An antibody Fv against ribosomal protein uS17

The starting design is an antibody Fv that sits across the loops and neighbouring strands of small ribosomal subunit protein uS17 from Synechococcus sp. All structures and changes in binding described here come from computation, not experiment.

Target: MAVKERVGTVVSDKMEKTVVVAVENRFPHPIYKKTVSRTTRYKVHDEDNRCQVGDRVRITETRPLSRSKRWAVAEIMTTKSGS

Starting design: VH: EVQLVQSGAEVKKPGASVKVSCKASGYTFTTYLMYWVRQAPGQGLEWIGEIDPEDSGTNFNEKFKSRATLTVDTSTSTAYLELSSLRSEDTAVYYCARGKTMKYWGQGTLVTVSS VL: DIQMTQSPSSLSASVGDRVTITCKASQNISKILAWFQQKPGKAPKGLIRSAYLLQSGVPSRFSGSGSGTDFTLTISSLQPEDFATYYCQQYDSKPRTFGQGTKVEIK

Predicted starting complex, target first:
Amino acid sequence: MAVKERVGTVVSDKMEKTVVVAVENRFPHPIYKKTVSRTTRYKVHDEDNRCQVGDRVRITETRPLSRSKRWAVAEIMTTKSGS
Amino acid sequence: EVQLVQSGAEVKKPGASVKVSCKASGYTFTTYLMYWVRQAPGQGLEWIGEIDPEDSGTNFNEKFKSRATLTVDTSTSTAYLELSSLRSEDTAVYYCARGKTMKYWGQGTLVTVSS
Amino acid sequence: DIQMTQSPSSLSASVGDRVTITCKASQNISKILAWFQQKPGKAPKGLIRSAYLLQSGVPSRFSGSGSGTDFTLTISSLQPEDFATYYCQQYDSKPRTFGQGTKVEIK
């Protein structure tokens, strides 16, 4: 099975070994046909507490670590100044 | 730019309380935990506790739990540490610091406890 | 509580020297360790998170390594502005605890 990947921005790092990553998805609205954006928030495992708010991260789907945590940090792509 | 500006130095007698403020700017106040740390003169750093400005949830070093109160005022983006029943060994510089990695610190507030 | 022990307690070095500071945890903390710099009369400043990740704005001459219980901060070529006291901190478990500090002085 191919590993699912997402790219998003860390929006919360308040939990131990867990970050919340916001992933933006764009799609045309089924009625209005305009492009709309929907953001999905994922609880993502961060084993070494290395992420901080503002980081762009690649996350990969993992075995369920908890009810709400099925993703882990694969790569920190950028670290925002001041986060 | 991220800034944490703390209230001025305090001189207190044993048994009194002190309330130190930490005004945050340059970021969304509720996004990060706020941490409190102290440093006695000529000594190392000691973690007091943390507060989540979003819901006022706290965690304390057990050493301080009975005497320390952490609060926030989100309308002014200000965190507060109150320490009661002061003793001479509470003489220290008190710092606020932002975020899990504590990258940014306030300038510190000297609290002197003397009879 | 996790004890953090730094060595040396102080050292004297010249501009351009390679400086190595160590930090030992009393139990396994994975890589959940930060390094801070404090200059006299100033607040500490974050240098490194997760044992090896440089905080933004920190010069590349600073580096960190280690995992488990043994950690190292290295300054590859000491500059005049690097004379300060350095602290490690574990943030794996609460209470967070700091090493006692290492003072880096001019020779």

Numbering is sequential along each chain, not by an antibody scheme. Heavy-chain Asp52 and Glu54 form salt bridges with target Lys14, while Leu33 packs against it. From CDR-H3, Lys100 reaches between target Asp13, Met15 and Asn49, and Thr101 hydrogen-bonds to target Gln52. The light chain covers target Asp48 to Arg50, and its framework Arg49 pairs with target Asp55. This is our initial baseline, meaning the best design so far, on which each mutant is built.

The first mutant combines heavy-chain T31Y with light-chain D92T. Thr31 packs against target Val53, and Asp92 forms a salt bridge with target Lys17. The pair leaves the Fv a weaker predicted binder, with no reliable pose. Losing the charge pair or crowding the interface with a ring could each be responsible.

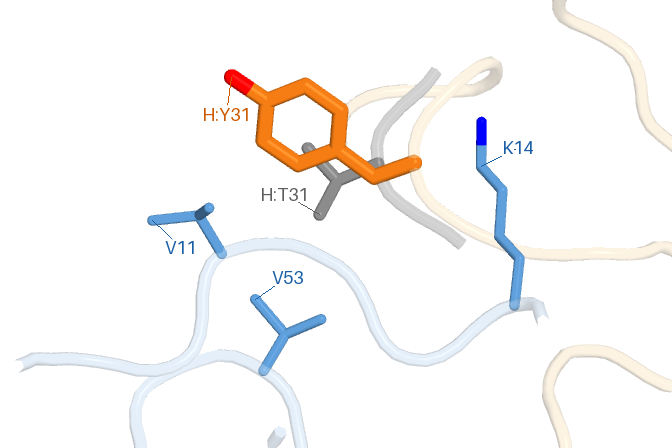
Heavy-chain T31Y near target Val11, Lys14 and Val53, with the old side chain gray, the new one orange and target residues blue. In every panel, a dashed line is a polar contact in that particular model; the description keeps to bonds found in a majority of the models.

Heavy-chain Y32M replaces a tyrosine resting on target Val53. If we introduce it, we see tighter predicted binding, and it becomes the baseline. Met32 still lies against Val53. Heavy-chain Thr31 trades its own Val53 contact for a backbone hydrogen bond to target Ser12, and light-chain Tyr91 gains one to the backbone of target Asn49. A flexible, nonpolar side chain probably suits the valine while letting the loop settle.

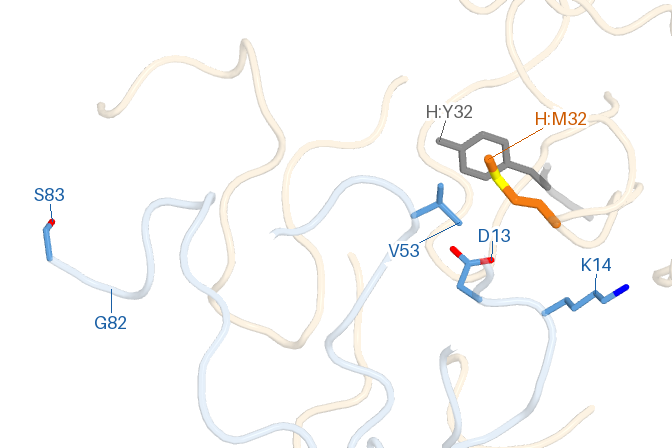
Heavy-chain Y32M with target Asp13, Lys14 and Val53.

Next, heavy-chain T31D/M32Y/K103E comes with light-chain I32R. Thr31 bonds to target Ser12, Met32 covers Val53, Lys103 grazes Gln52, and Ile32 lies on Asp48. Relative to the baseline, this is predicted to be a much poorer binder. Light-chain Arg32 gains a salt bridge to target Glu47 but approaches the like-charged Lys17. Heavy-chain Asp31 loses the Ser12 bond and sits by the acidic target Asp13. Charge repulsion and the return of tyrosine may both contribute.

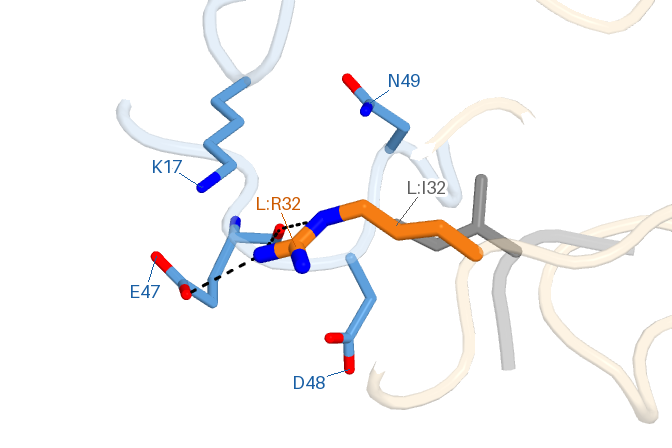
Light-chain I32R with target Lys17, Glu47, Asp48 and Asn49.

Light-chain Y52R/L53A changes residues that only brush target Arg50, with Leu53 also near Ile76. Introduced into the baseline, it gives a predicted affinity that is badly compromised. Arg52 finds no stable partner, and Ala53 hardly reaches Arg50. Such faint contacts explain little, though added positive charge near a target arginine may be unwelcome.

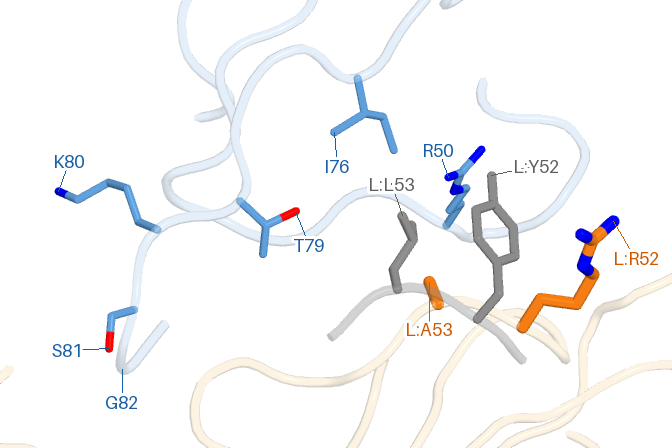
Light-chain Y52R/L53A with target Arg50, Ile76 and Thr79.

Heavy-chain T30K/K100V is combined with light-chain L53V/Y91K. The Thr30 backbone bonds to target Lys14, Lys100 to Asn49 and the Met15 backbone, and Tyr91 to the Asn49 backbone, while Leu53 is peripheral. The set leaves a far weaker predicted binder, without a dependable pose. I suspect K100V, since valine has neither the reach nor the hydrogen-bonding group of lysine, but nothing isolates it.

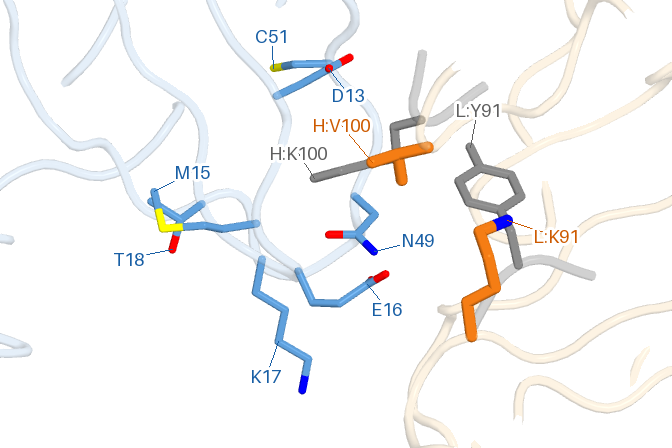
Heavy-chain K100V and light-chain Y91K with target Asp13, Met15, Lys17 and Asn49.

Another mutant pairs heavy-chain L33V/T101I with light-chain R49H/S50N. Leu33 rests on target Lys14, Thr101 bonds to Gln52, Arg49 engages Gln52, Asp55 and the Arg50 backbone, and Ser50 lies against Arg50. If we introduce these, we see much looser predicted binding and no trustworthy pose. Isoleucine lacks threonine's hydroxyl, and histidine is shorter than arginine and mostly neutral, so the polar network around target Gln52 plausibly comes apart.

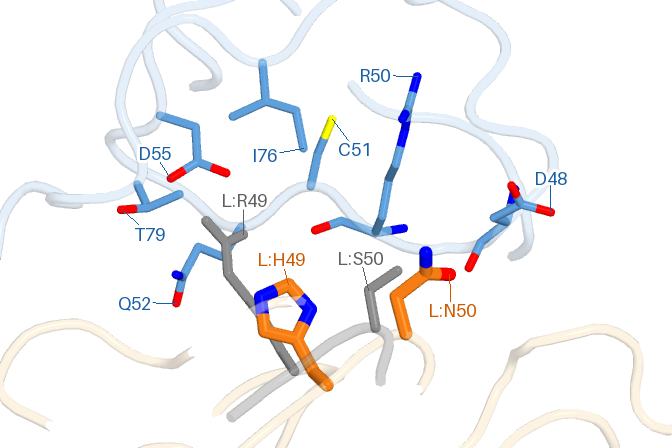
Light-chain R49H/S50N with target Arg50, Gln52 and Asp55.

Heavy-chain D52N comes with light-chain I32F/Y52G/L53E. Asp52 pairs with target Lys14, Ile32 sits on Asp48, and Tyr52 and Leu53 skim Arg50. Relative to the baseline, the Fv becomes a far poorer predicted binder, and its placement is uncertain. Asparagine keeps aspartate's shape but gives up the charge, which may matter beside Lys14, although the light-chain mutations could share the blame.

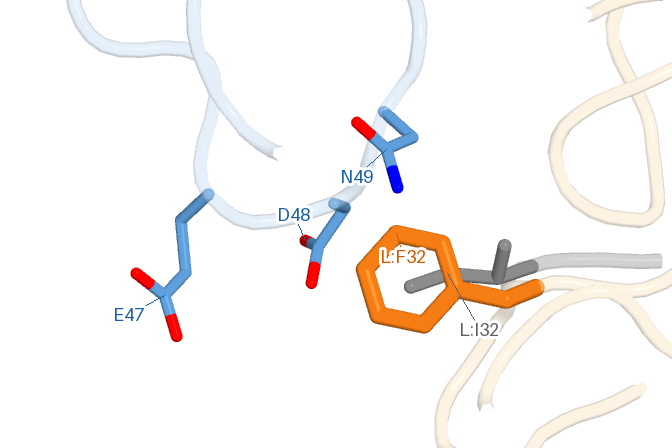
Light-chain I32F, laid onto the earlier design's pose, with target Glu47, Asp48 and Asn49.

Now take heavy-chain T30W/T31I with light-chain S30N/S50F. The threonines bond through their backbones to target Lys14 and Ser12, respectively, while Ser30 grazes Asp48 and Ser50 meets Arg50. Introduced together, these mutations give a reduced predicted affinity, and the pose shifts. Trp30 keeps the Lys14 bond and Phe50 covers target Asp48 and Arg50, but Ile31 loses the Ser12 bond. Heavy-chain Lys100 exchanges its bonds to the Met15 backbone and Asn49 side chain for the backbones of target Asn49 and Cys51. The added bulk may be pushing the Fv out of register.

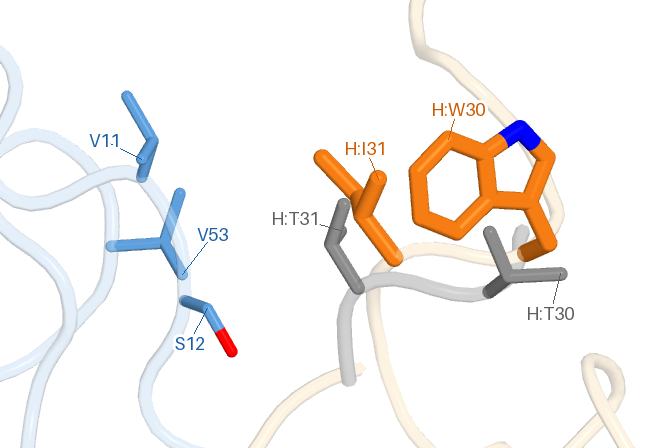
Heavy-chain T30W/T31I with target Val11, Ser12 and Val53.

Heavy-chain L33A/T101D is joined by light-chain S30G/Y91S. The original residues touch target Lys14, Gln52, Asp48 (lightly) and Asn49, in that order. The combination leaves the Fv a weaker predicted binder. Ala33 and Asp101 only graze their former partners, Ser91 loses Asn49, and Gly30 has no lasting contact. Light-chain Ser50 gains bonds to the target backbone, but light-chain Arg49 loses its bridge to target Asp55. The trimmed side chains probably leave the interface underfilled.

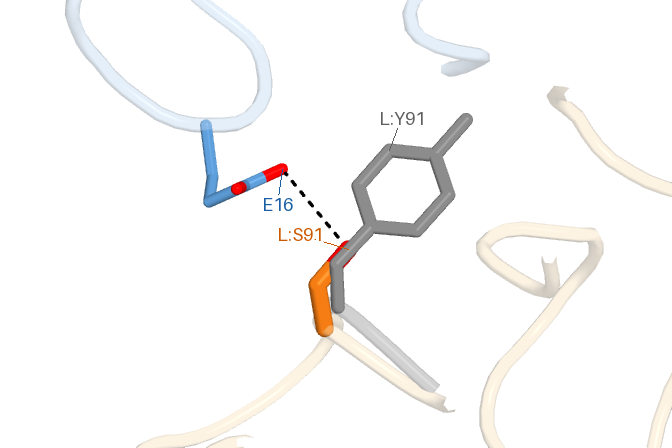
Light-chain Y91S beside target Glu16, with the old binder laid onto the new pose.

In heavy-chain E54L/G99H/K100Y/K103S, Glu54 starts out paired with target Lys14 and Lys100 lodged between Asp13, Met15 and Asn49, while Gly99 and Lys103 skirt Asp13 and Gln52. If we introduce this set, we see far looser predicted binding, with no convincing pose. It removes a salt bridge and puts rings where a glycine and a slender cation sat, any of which could be costly.

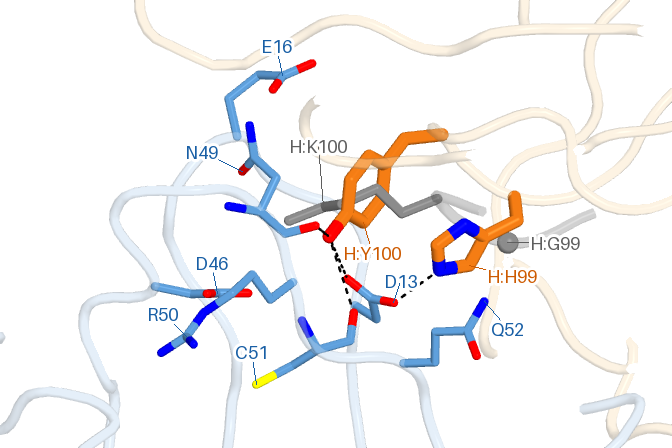
Heavy-chain G99H/K100Y with target Asp13, Asp46, Asn49 and Cys51.

Light-chain S30V changes a serine just within reach of target Asp48. Relative to the baseline, it makes the Fv a poorer predicted binder. Valine remains marginal there, but light-chain Tyr91 loses target Asn49, and heavy-chain Lys100 moves from the Met15 backbone toward target Asp46 and Cys51. A small hydroxyl-bearing residue may suit this acidic edge better, though the local contact hardly explains the result.

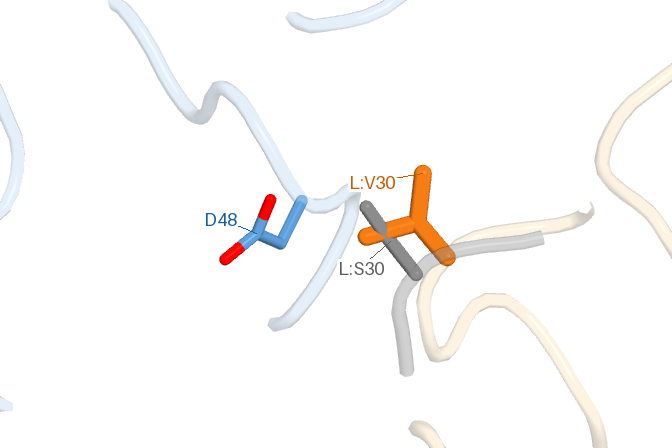
Light-chain S30V beside target Asp48.

Heavy-chain K100R/K103R lengthens both the lysine among target Asp13, Met15 and Asn49 and the one grazing Gln52. Introduced into the Fv, it gives an improved predicted affinity and becomes the baseline. Arg100 hydrogen-bonds to the backbones of target Asp13, Met15, Thr18 and Cys51, keeps Asn49, and forms a salt bridge with Asp46. Arg103 stays peripheral, and light-chain Tyr91 lets go of Asn49. The mutations are not separated, but a guanidinium group, donating hydrogen bonds in several directions, seems well matched to this carbonyl-lined pocket.

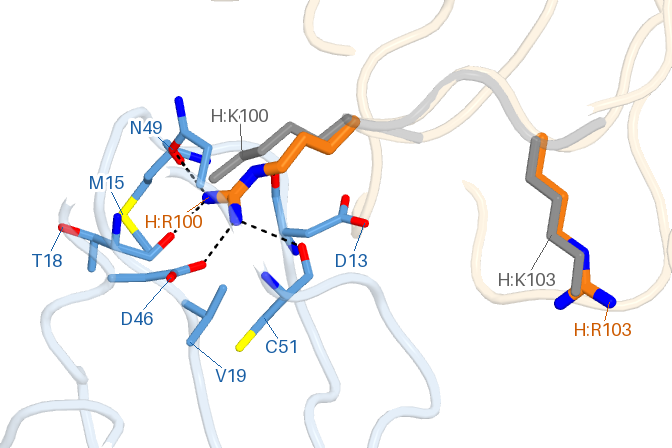
Heavy-chain K100R/K103R with target Asp13, Met15, Thr18, Asp46, Asn49 and Cys51.

Light-chain Y52V removes a ring that brushes target Arg50. It leaves the Fv about as good a predicted binder, and the baseline stands. Valine makes no persistent contact, so the ring apparently contributes little.

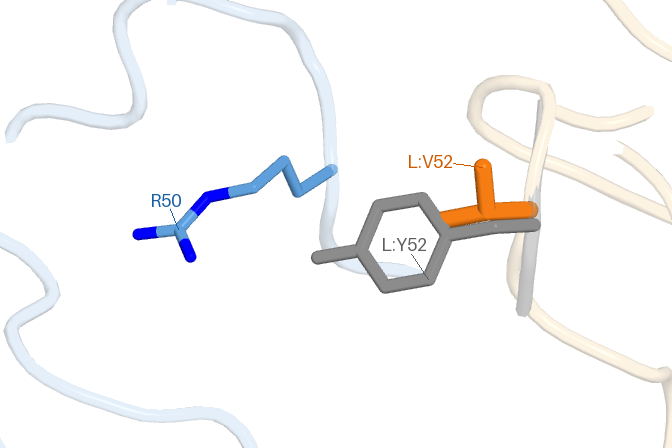
Light-chain Y52V near target Arg50.

Heavy-chain R100S shortens the residue that ties together the target's Asp13 and Asn49 loops. If we introduce it, we see much looser predicted binding. Serine keeps only a hydrogen bond to target Asp13, and light-chain Ser30 loses a bond it makes in the baseline to target Asp48. This mutation stands alone, so it shows directly how much the prediction depends on Arg100, presumably for both reach and charge.

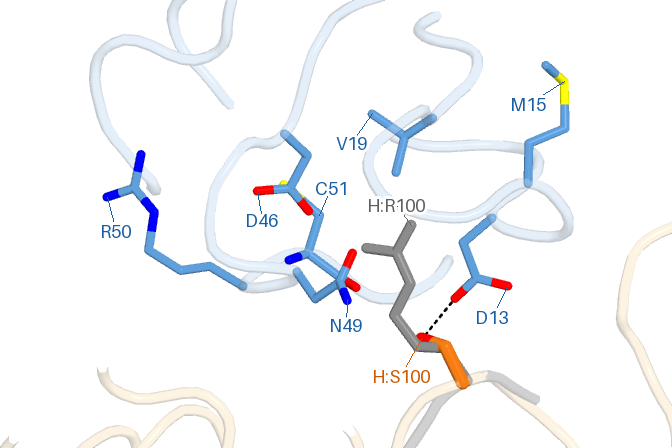
Heavy-chain R100S with target Asp13, Met15, Asp46, Asn49 and Cys51.

Heavy-chain M32Y/R100K/R103Y comes with light-chain L53I. Met32 covers target Val53, Arg100 fills its pocket, Arg103 skims Gln52, and Leu53 lies loosely by Arg50, Ile76 and Thr79. Relative to the baseline, this is a far poorer predicted binder. Lys100 still touches target Asp13 and Asn49 but lacks the backbone bonds and the Asp46 bridge. New contacts from Tyr32 to target Ser83 and Ile53 to Arg50 do not compensate. Undoing the earlier changes at heavy-chain 32 and 100 is the likely cause.

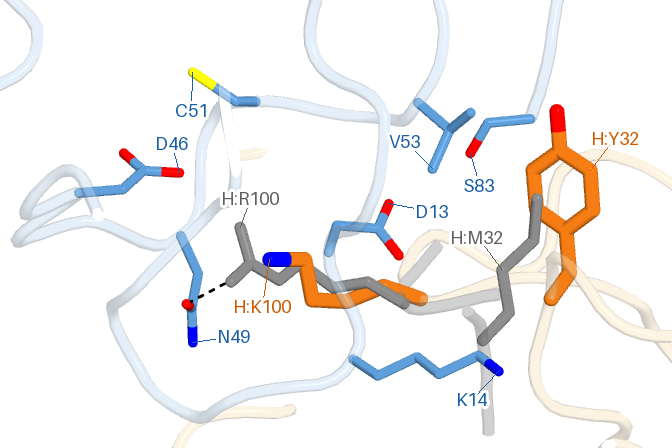
Heavy-chain M32Y/R100K with target Asp13, Asp46, Asn49, Val53 and Ser83.

Heavy-chain G57K is paired with light-chain I32K. Gly57 has no regular target contact, and Ile32 rests on target Asp48. Introduced together, they give a predicted affinity that is roughly conserved, and neither is kept. Lys57 stays clear of the target, while Lys32 lies along Asp48 and Asn49 without a salt bridge, apparently just standing in for isoleucine.

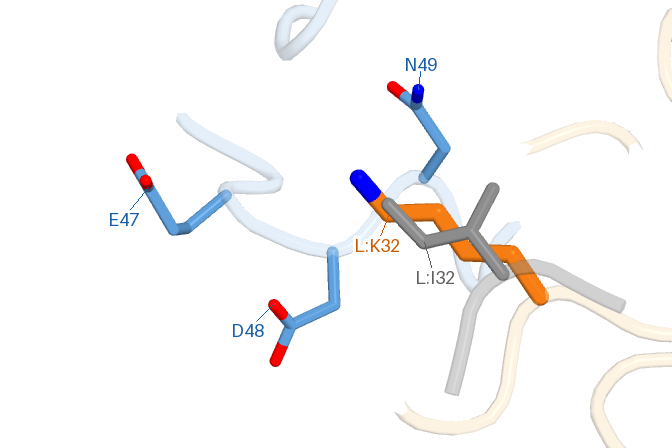
Light-chain I32K with target Glu47, Asp48 and Asn49.

Heavy-chain G57K/R98L is then combined with light-chain I32K/Y52V. Gly57 and Arg98 make no stable target contact, Ile32 lies on Asp48, and Tyr52 grazes Arg50. The set leaves the Fv a stronger predicted binder, and all of it enters the baseline. Of the new side chains, only Lys32 consistently touches the target, at Asp48. Heavy-chain Thr31 gains a backbone-to-backbone bond with target Asp13, while light-chain Ser50 leaves target Arg50. R98L is the only mutation not already seen in a neutral mutant, and it may reshape the base of CDR-H3, but it is not tested alone and direct contacts do not explain the gain.

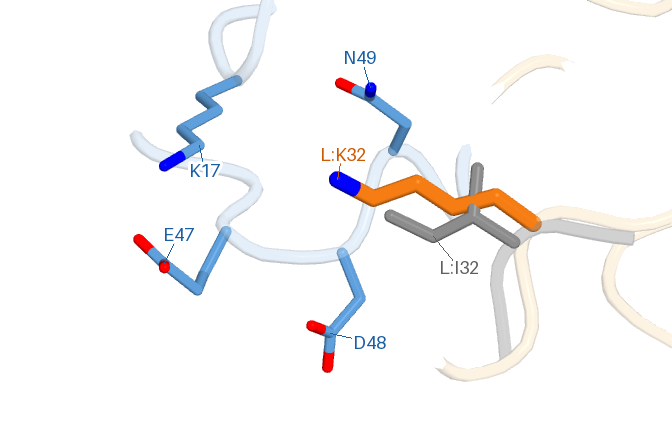
Light-chain I32K with target Lys17, Glu47, Asp48 and Asn49.

Light-chain L53Y enlarges a residue loosely touching target Arg50, Ile76 and Thr79. If we introduce it, we see essentially steady predicted binding, so the baseline stays. Tyrosine settles against target Ile76 and Lys80, but extra packing at this rim seems to add little.

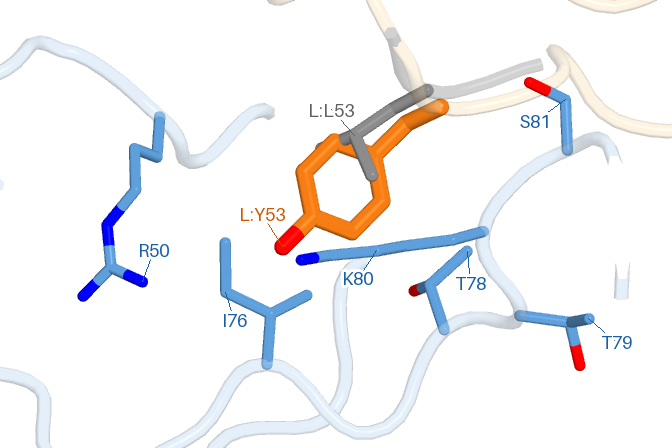
Light-chain L53Y with target Arg50, Ile76, Thr79 and Lys80.

The best design therefore carries heavy-chain Y32M/G57K/R98L/K100R/K103R and light-chain I32K/Y52V. It is predicted to bind far better than the start, with moderate confidence in the modelled interface.

Final design: VH: EVQLVQSGAEVKKPGASVKVSCKASGYTFTTMLMYWVRQAPGQGLEWIGEIDPEDSKTNFNEKFKSRATLTVDTSTSTAYLELSSLRSEDTAVYYCALGRTMRYWGQGTLVTVSS VL: DIQMTQSPSSLSASVGDRVTITCKASQNISKKLAWFQQKPGKAPKGLIRSAVLLQSGVPSRFSGSGSGTDFTLTISSLQPEDFATYYCQQYDSKPRTFGQGTKVEIK

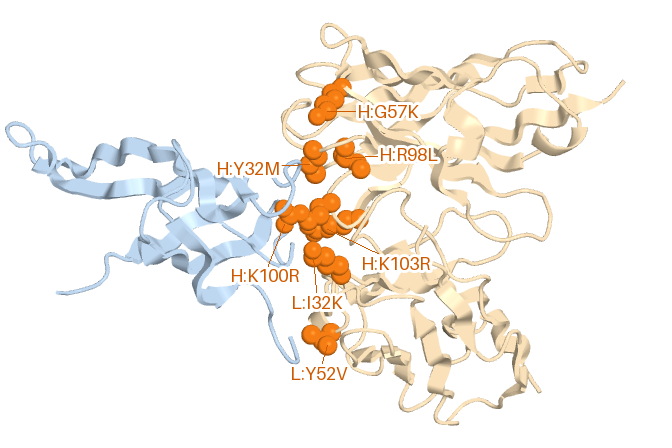
The whole final complex, with the target pale blue, the binder pale orange and side chains that differ from the start as orange spheres.

Above all, the predictions favor arginine at heavy-chain 100, reaching target Asp46, Asn49 and the surrounding backbone carbonyls. They prefer methionine to tyrosine at heavy-chain 32, against target Val53. The favored designs also keep heavy-chain Asp52, Glu54 and Leu33 around target Lys14, Thr30 and Thr31 with their backbones bonded to the Ser12 to Lys14 stretch, Thr101 on target Gln52, and light-chain Arg49 against target Asp55, although these positions are only tested in combinations. There is latitude at light-chain 32 (isoleucine or lysine), 52 (tyrosine or valine) and 53 (leucine or tyrosine). The predictions argue against shortening heavy-chain 100 or putting valine at light-chain 30, and more tentatively against bulk at heavy-chain 31, loss of the acids around target Lys14, and arginine close to target Lys17 or Arg50.